Minibinder variants against a HAD-superfamily hydrolase

The target was a subfamily IA HAD-superfamily hydrolase from the Microgenomates group.

Target sequence: MDDNICRGKTQPQELWNRIKQESGYAGEDIDFVSFWVKHFKPNLQVHKLIKDVSRNHPVGLLTNIYPGVYPKAVETGNIPDLPYAFVLQSCDTGFVKPEKQIYELAQEMSGQKPSDILLIDDNSTFIAPAQEMGWKTYIFNTINPDTSVASLRNGFAL

Starting binder: MKNFIILSADGHVLFGEFEPPTEPLNEEEEKIAKRLLKFLKEVGKSSGYSEEQLADFAYILVLFMREEEQ

All structures here were modelled, and every effect on binding is a prediction, not a measurement.

1. The first replacements were F to L at position 15 and G to A at position 16, in a binder loop where F15 touched target F40, N78 and I79 and G16 paired with the backbone of target K41. Modelled in complex, the variant seemingly bound no differently. Leucine reached the same partners and alanine kept the pairing. The starting design remained the parent sequence, the best so far.

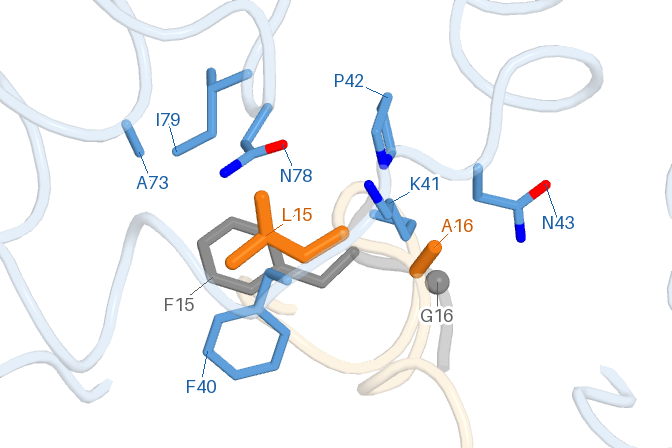
F to L at 15 and G to A at 16 near target F40, K41 and I79, with old side chains gray, new ones orange and target residues blue. Each close-up shows one of several predicted models, with close polar atoms joined by dashes; the discussion ignores those that don't recur across predictions.

2. Next came H to F at position 12, E to R at 17 and S to Y at 46. H12 had barely reached the target, E17 paired with target K41, and S46 hydrogen-bonded to target D2, D3 and N64. Judged against the parent sequence, the predicted hold was firmer, and all three were carried forward. F12 settled among target V37, F40, V69, A73 and I79, Y46 lay against target D3, V96 and P98, and R17 kept the backbone pairing. Burying more nonpolar surface probably helped, though no replacement was isolated.

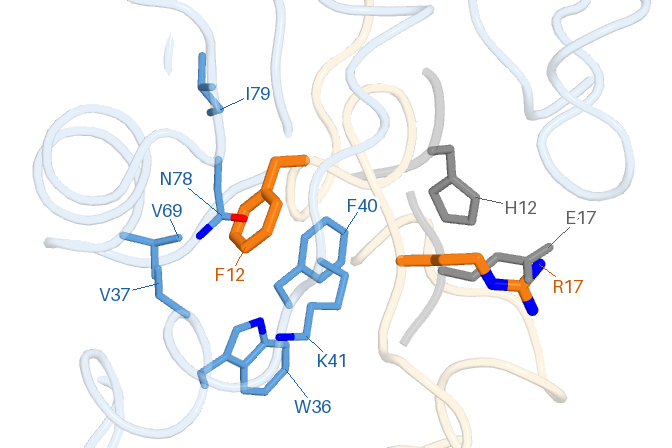
H to F at 12 and E to R at 17 near target V37, F40, K41 and I79, with the old binder laid onto the new pose.

3. This variant combined S to Y at position 8, F to H at 15 and F to W at 39. S8 had hydrogen-bonded to target K97 and D121, F15 now rested on target H47, I50, I79 and P80, and F39 lay on target L15, R18, I19 and E22. Predicted binding deteriorated. Y8 lost the side-chain hydrogen bonds, H15 touched only target F40, and W39 gained no partners. Pulling position 15 from its largely hydrophobic site was one plausible cost.

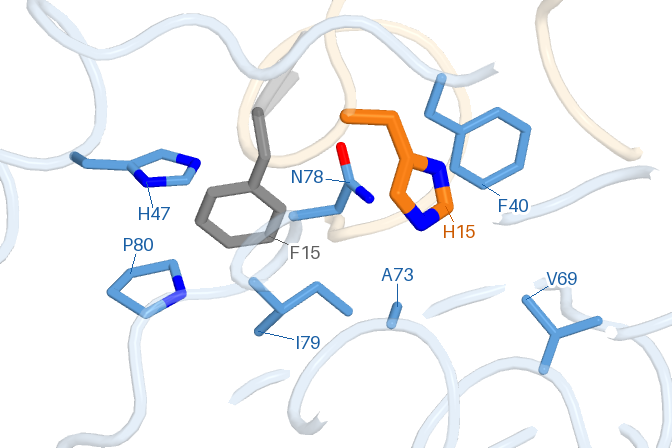
F to H at 15, with target F40, H47, I79 and P80.

4. The replacements were F to M at position 18, which touched target W36, H39 and F40, and M to F at 65, which touched target W16, S23 and Y25. In the model, this variant seemed an equivalent binder. M18 gave up W36 while F65 kept the same neighbours, suggesting that either site accepted another large hydrophobic side chain.

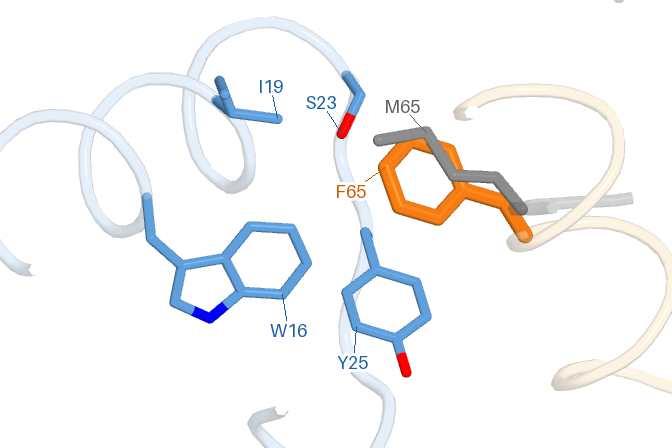
M to F at 65, with target W16, S23 and Y25.

5. K to D at position 2 came with Y to L at 49. The lysine had bonded to the backbone of target N56, and the tyrosine to target W36. The computed hold was neither firmer nor looser than the parent's. D2 scarcely met the target and L49 simply leaned on W36, so both hydrogen bonds appeared dispensable.

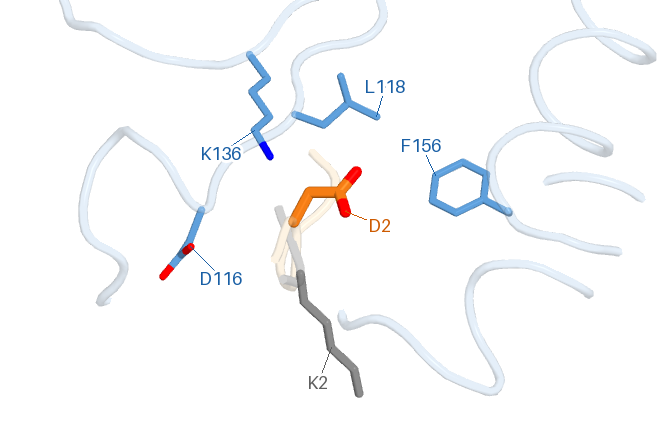
K to D at 2 near target D116 and K136, with the old binder laid onto the new pose.

6. F to L at position 39, in the first helix, accompanied Y to M at 49. F39 had covered target L15, R18, I19 and E22, and Y49 had touched target W36 and F40. The prediction was that binding improved, and this became the parent sequence. L39 kept all but E22, M49 kept W36, and binder V43 gained target L15. A smaller residue at 39 may have let the helix seat better, but the contacts gave no clear explanation.

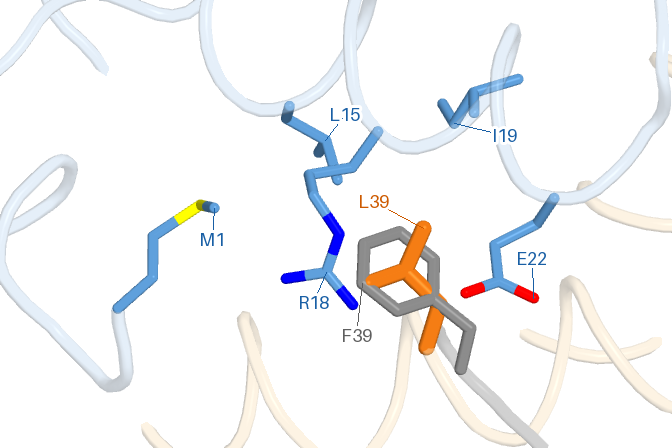
F to L at 39, with target L15, R18, I19 and E22.

7. Here the replacements were L to V at position 14, beside target F140, and F to P at 64, where the ring lay on target Y25, I30 and F35. The modelled variant was seemingly a much weaker binder. V14 kept its partner, but P64 lost I30 and binder M65 lost target W16. Proline probably both removed aromatic packing and distorted the second helix.

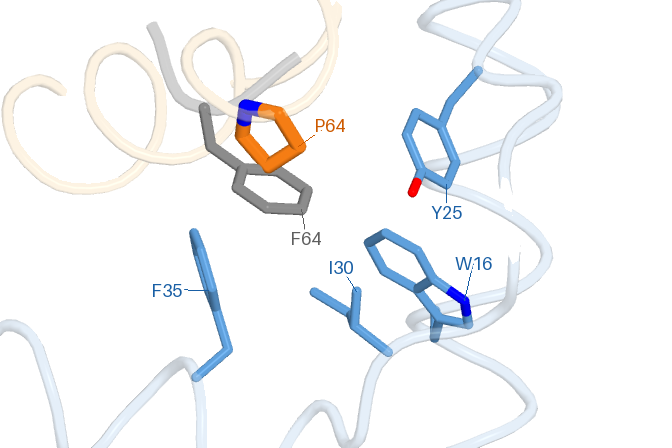
F to P at 64, with target W16, Y25, I30 and F35.

8. L to V at position 36, against target I19, was paired with F to I at 64, against target Y25, I30 and F35. Compared with the parent sequence, the predicted hold was far looser. V36 still reached I19, whereas I64 traded Y25 and I30 for target H39. Hydrophobicity alone seemed insufficient at 64, although these β-branched residues may also have weakened their helices.

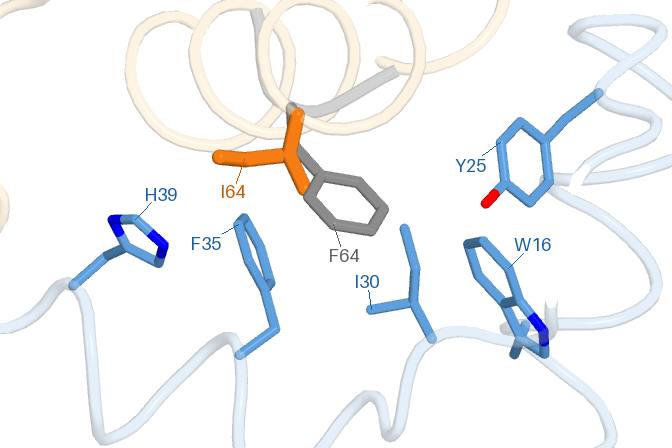
F to I at 64, with target Y25, I30, F35 and H39.

9. This variant carried F to L at position 4 and G to A at 16. F4, in the binder's strand, touched target residues including P58, A85 and F86, while G16 now only grazed the target. Predicted binding held steady. L4 lost target G60 and A85 but kept its backbone bonds to target D116 and L118, which probably mattered more than the ring. A16 met target F40 and N78 without evident benefit.

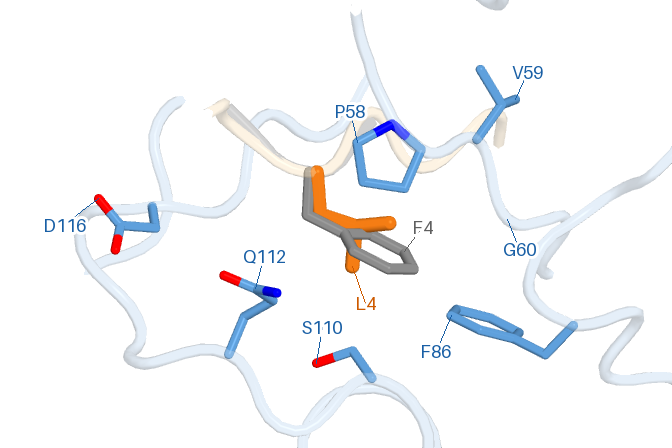
F to L at 4, with target P58, G60, F86 and D116.

10. F to L at position 4, in its site around target P58 and F86, returned with L to P at 14, next to target F140. As modelled, binding seemed no different. L4 also lost F86 this time but stayed paired through its backbone, and P14 touched target V46 and F140. Both positions appeared permissive.

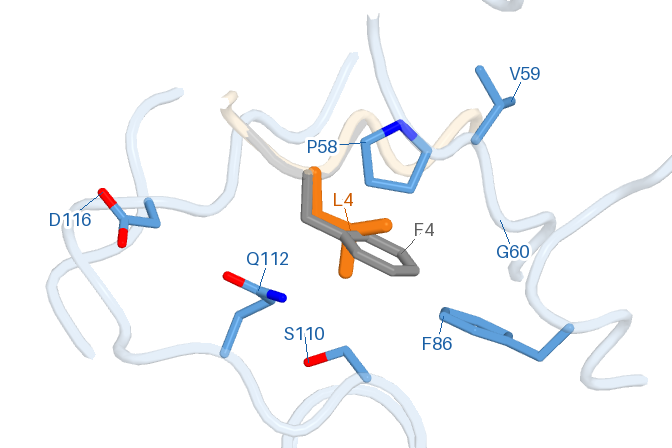
F to L at 4, with target P58, F86, S110 and Q112.

11. The replacements were L to W at position 7, F to I at 64 and E to I at 69. L7 had sat among target I50, V59, L61 and I120, F64 on target Y25, I30 and F35, and E69 on Y25 with a bond to the backbone of target A26. Against the parent sequence, the expected hold was looser. W7 exchanged V59 and L61 for target L49, I64 kept only F35, and I69 moved to target S23. Losing F64 was again suspect, though tryptophan may also have crowded the strand.

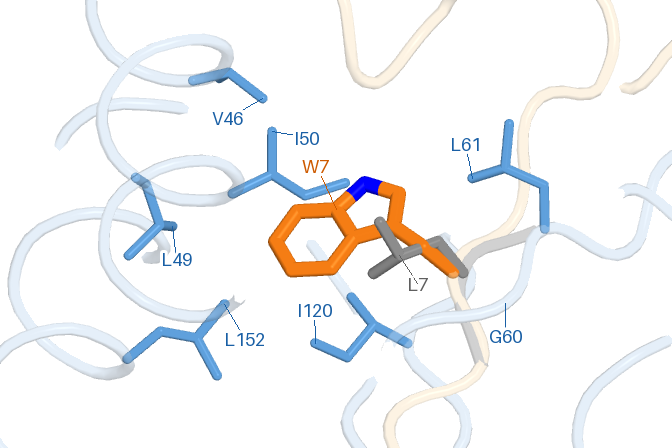
L to W at 7, with target L49, I50, L61 and I120.

12. Next were F to E at position 12, L to M at 36 and E to L at 42. F12 had filled the hydrophobic site around target V37, F40 and I79, L36 touched target I19, and E42 had no steady partner. In the prediction, binding deteriorated. E12 left that site for target D122, placing like charges together, a possible cause of the decline. M36 added target E22 and S23, and L42 barely made contact.

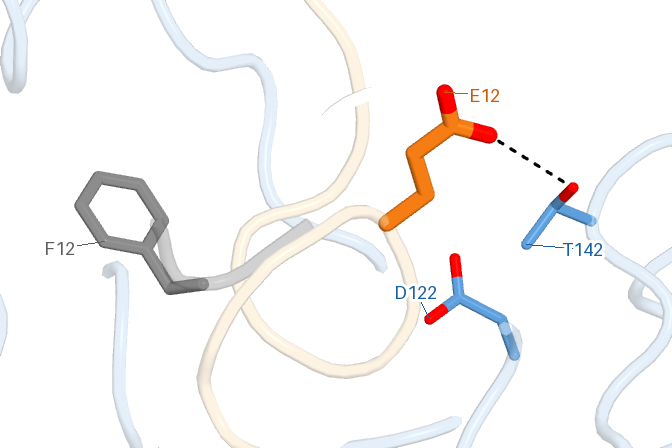
F to E at 12 near target D122 and T142, with the old binder laid onto the new pose.

13. This variant combined S to A at position 8, D to S at 10 and V to Y at 43. S8 had bonded to target K97 and D121, D10 formed a salt bridge with K97 but lay close to D121, and V43 touched target M1 and L15. The modelled complex suggested unchanged binding. A8 kept only backbone pairing, S10 hydrogen-bonded to K97, and Y43 bonded to target E14 and Y66. The new contacts and relief of repulsion may have offset the losses.

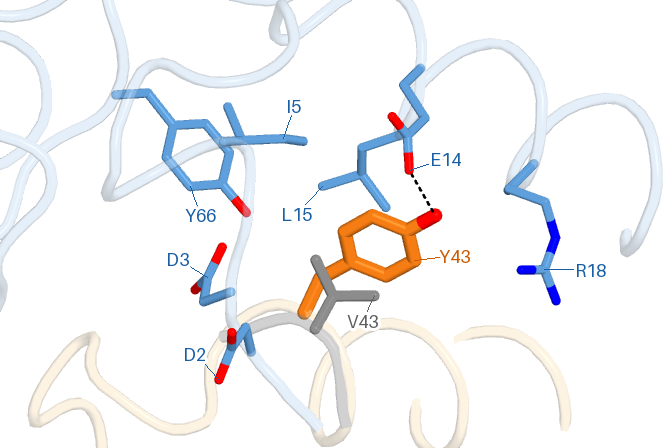
V to Y at 43, with target E14, L15, R18 and Y66.

14. G to A at position 16 came with S to T at 47, both loop residues that only brushed the target. The predicted hold matched that of the parent sequence. A16 touched target F40 and N78, and T47 reached target W36, but these small additions apparently counted for little.

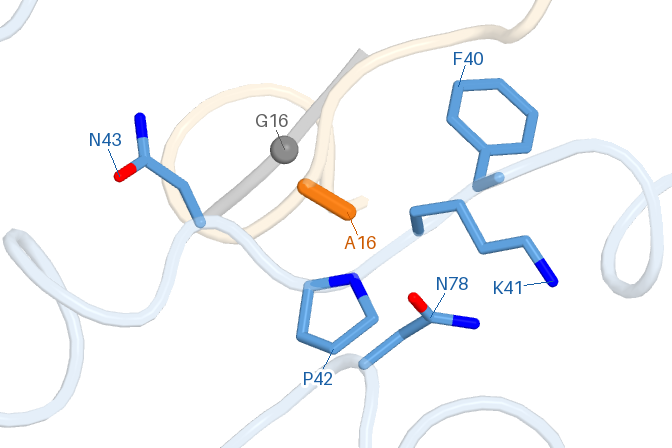
G to A at 16, with target F40, K41 and N78.

15. The replacements were K to E at position 2, G to A at 44 and M to P at 49. K2 had bonded to target N56, G44 lacked a steady partner, and M49 touched target W36. Computed binding stayed level. E2 and A44 made only glancing contact, and P49 kept W36, suggesting that these loop positions demanded little.

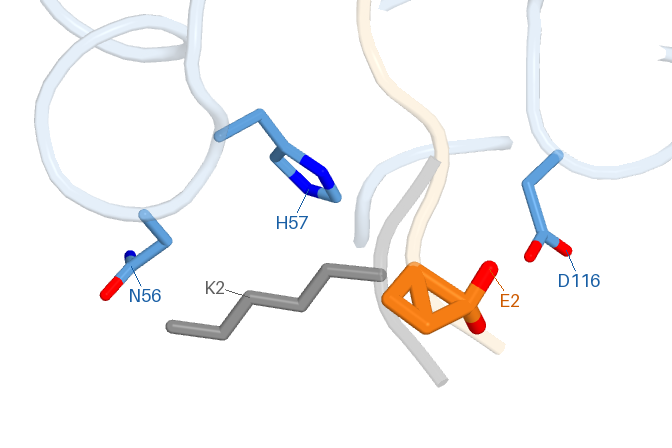
K to E at 2, with target N56, H57 and D116.

16. F to S at position 18 joined G to V at 48 and F to G at 64. F18 had covered target W36, H39 and F40, G48 skirted target F126, and F64 lay on target Y25, I30 and F35. In complex, the variant was predicted to be a much weaker binder. S18 bonded to the backbone of H39 and V48 packed against F126, but G64 hardly touched anything and binder F12 shifted toward target T142. Stripping away both aromatic rings probably outweighed the gains.

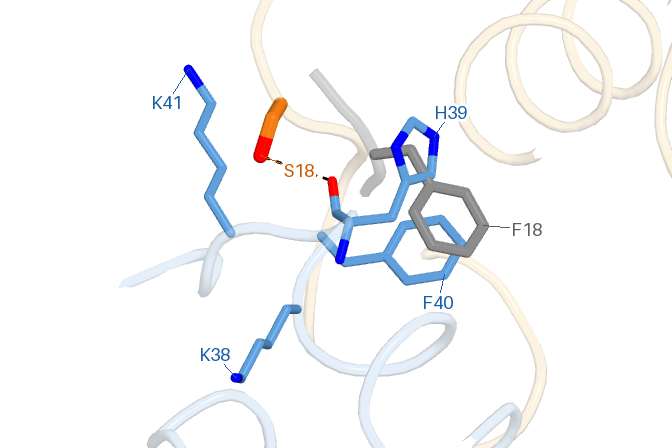
F to S at 18 near target H39 and F40, with the old binder laid onto the new pose.

17. Here I to V at position 5 came with F to S at 12 and M to I at 49. I5 had touched target H57, V59, L118 and F156, F12 the site around target V37 and I79, and M49 target W36. Relative to the parent sequence, the modelled hold was neither firmer nor looser. V5 lost V59 and L118, S12 moved to target T142, and I49 added target F40. The contacts did not explain this tolerance, but F12 appeared replaceable, so glutamate's charge may have been the earlier problem.

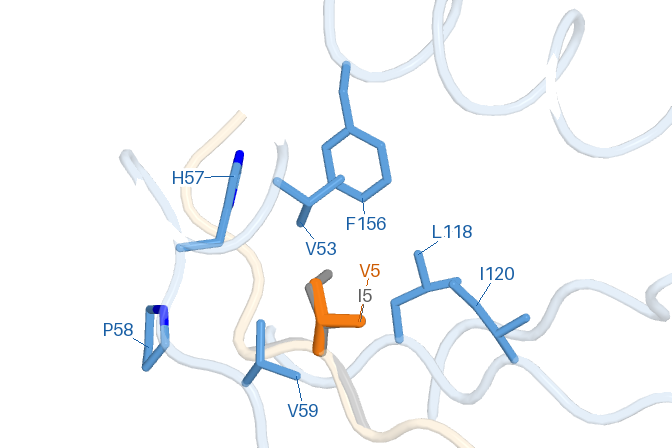
I to V at 5, with target H57, V59, L118 and F156.

18. The replacements were G to F at position 16, F to Q at 18 and L to F at 61. G16 had barely made contact, F18 lay on target W36, H39 and F40, and L61 on target I19 and F35. Binding was predicted to deteriorate. F16 gained target K41 and N43, and F61 added target W16, S23 and Y25, but Q18 lost W36 and binder F12 shifted toward target T142. A polar residue at 18 or crowding from the new rings may have been responsible.

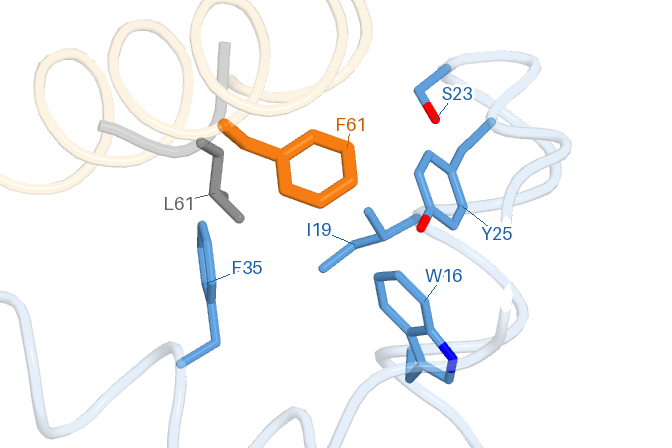
L to F at 61, with target W16, I19, Y25 and F35.

The best design overall was variant 6, predicted to bind better than the start through a confidently modelled interface. It carried H to F at 12, E to R at 17, F to L at 39, S to Y at 46 and Y to M at 49.

Final binder: MKNFIILSADGFVLFGRFEPPTEPLNEEEEKIAKRLLKLLKEVGKYSGMSEEQLADFAYILVLFMREEEQ

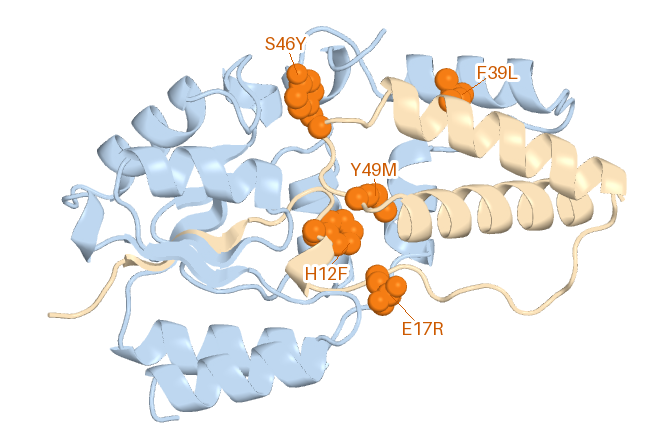
The final complex, with the target pale blue, the binder pale orange and side chains differing from the start as orange spheres.

The predictions favored a binder strand at positions 4 to 8, paired with the target backbone at P58 to L62 and D116 to I120, with hydrophobic side chains at 4 to 7. They also favored nonpolar helix faces, with leucine at 39 against target L15 and I19, and F57, L61, F64 and M65 over the patch around target Y25 and F35. F64 had the strongest support, since every variant lacking it fared worse, although each carried other replacements. In the loops, the models preferred large hydrophobic residues at 15 and 18, and F12 and Y46 arrived together in an improved variant, though serine could stand in at 12. Positions 2, 14 and 49 were forgiving. Besides losing F64, the changes to avoid, all inferred from combined replacements, were an acid at 12, polar residues at 15 or 18, and bulky rings at 7 or 8.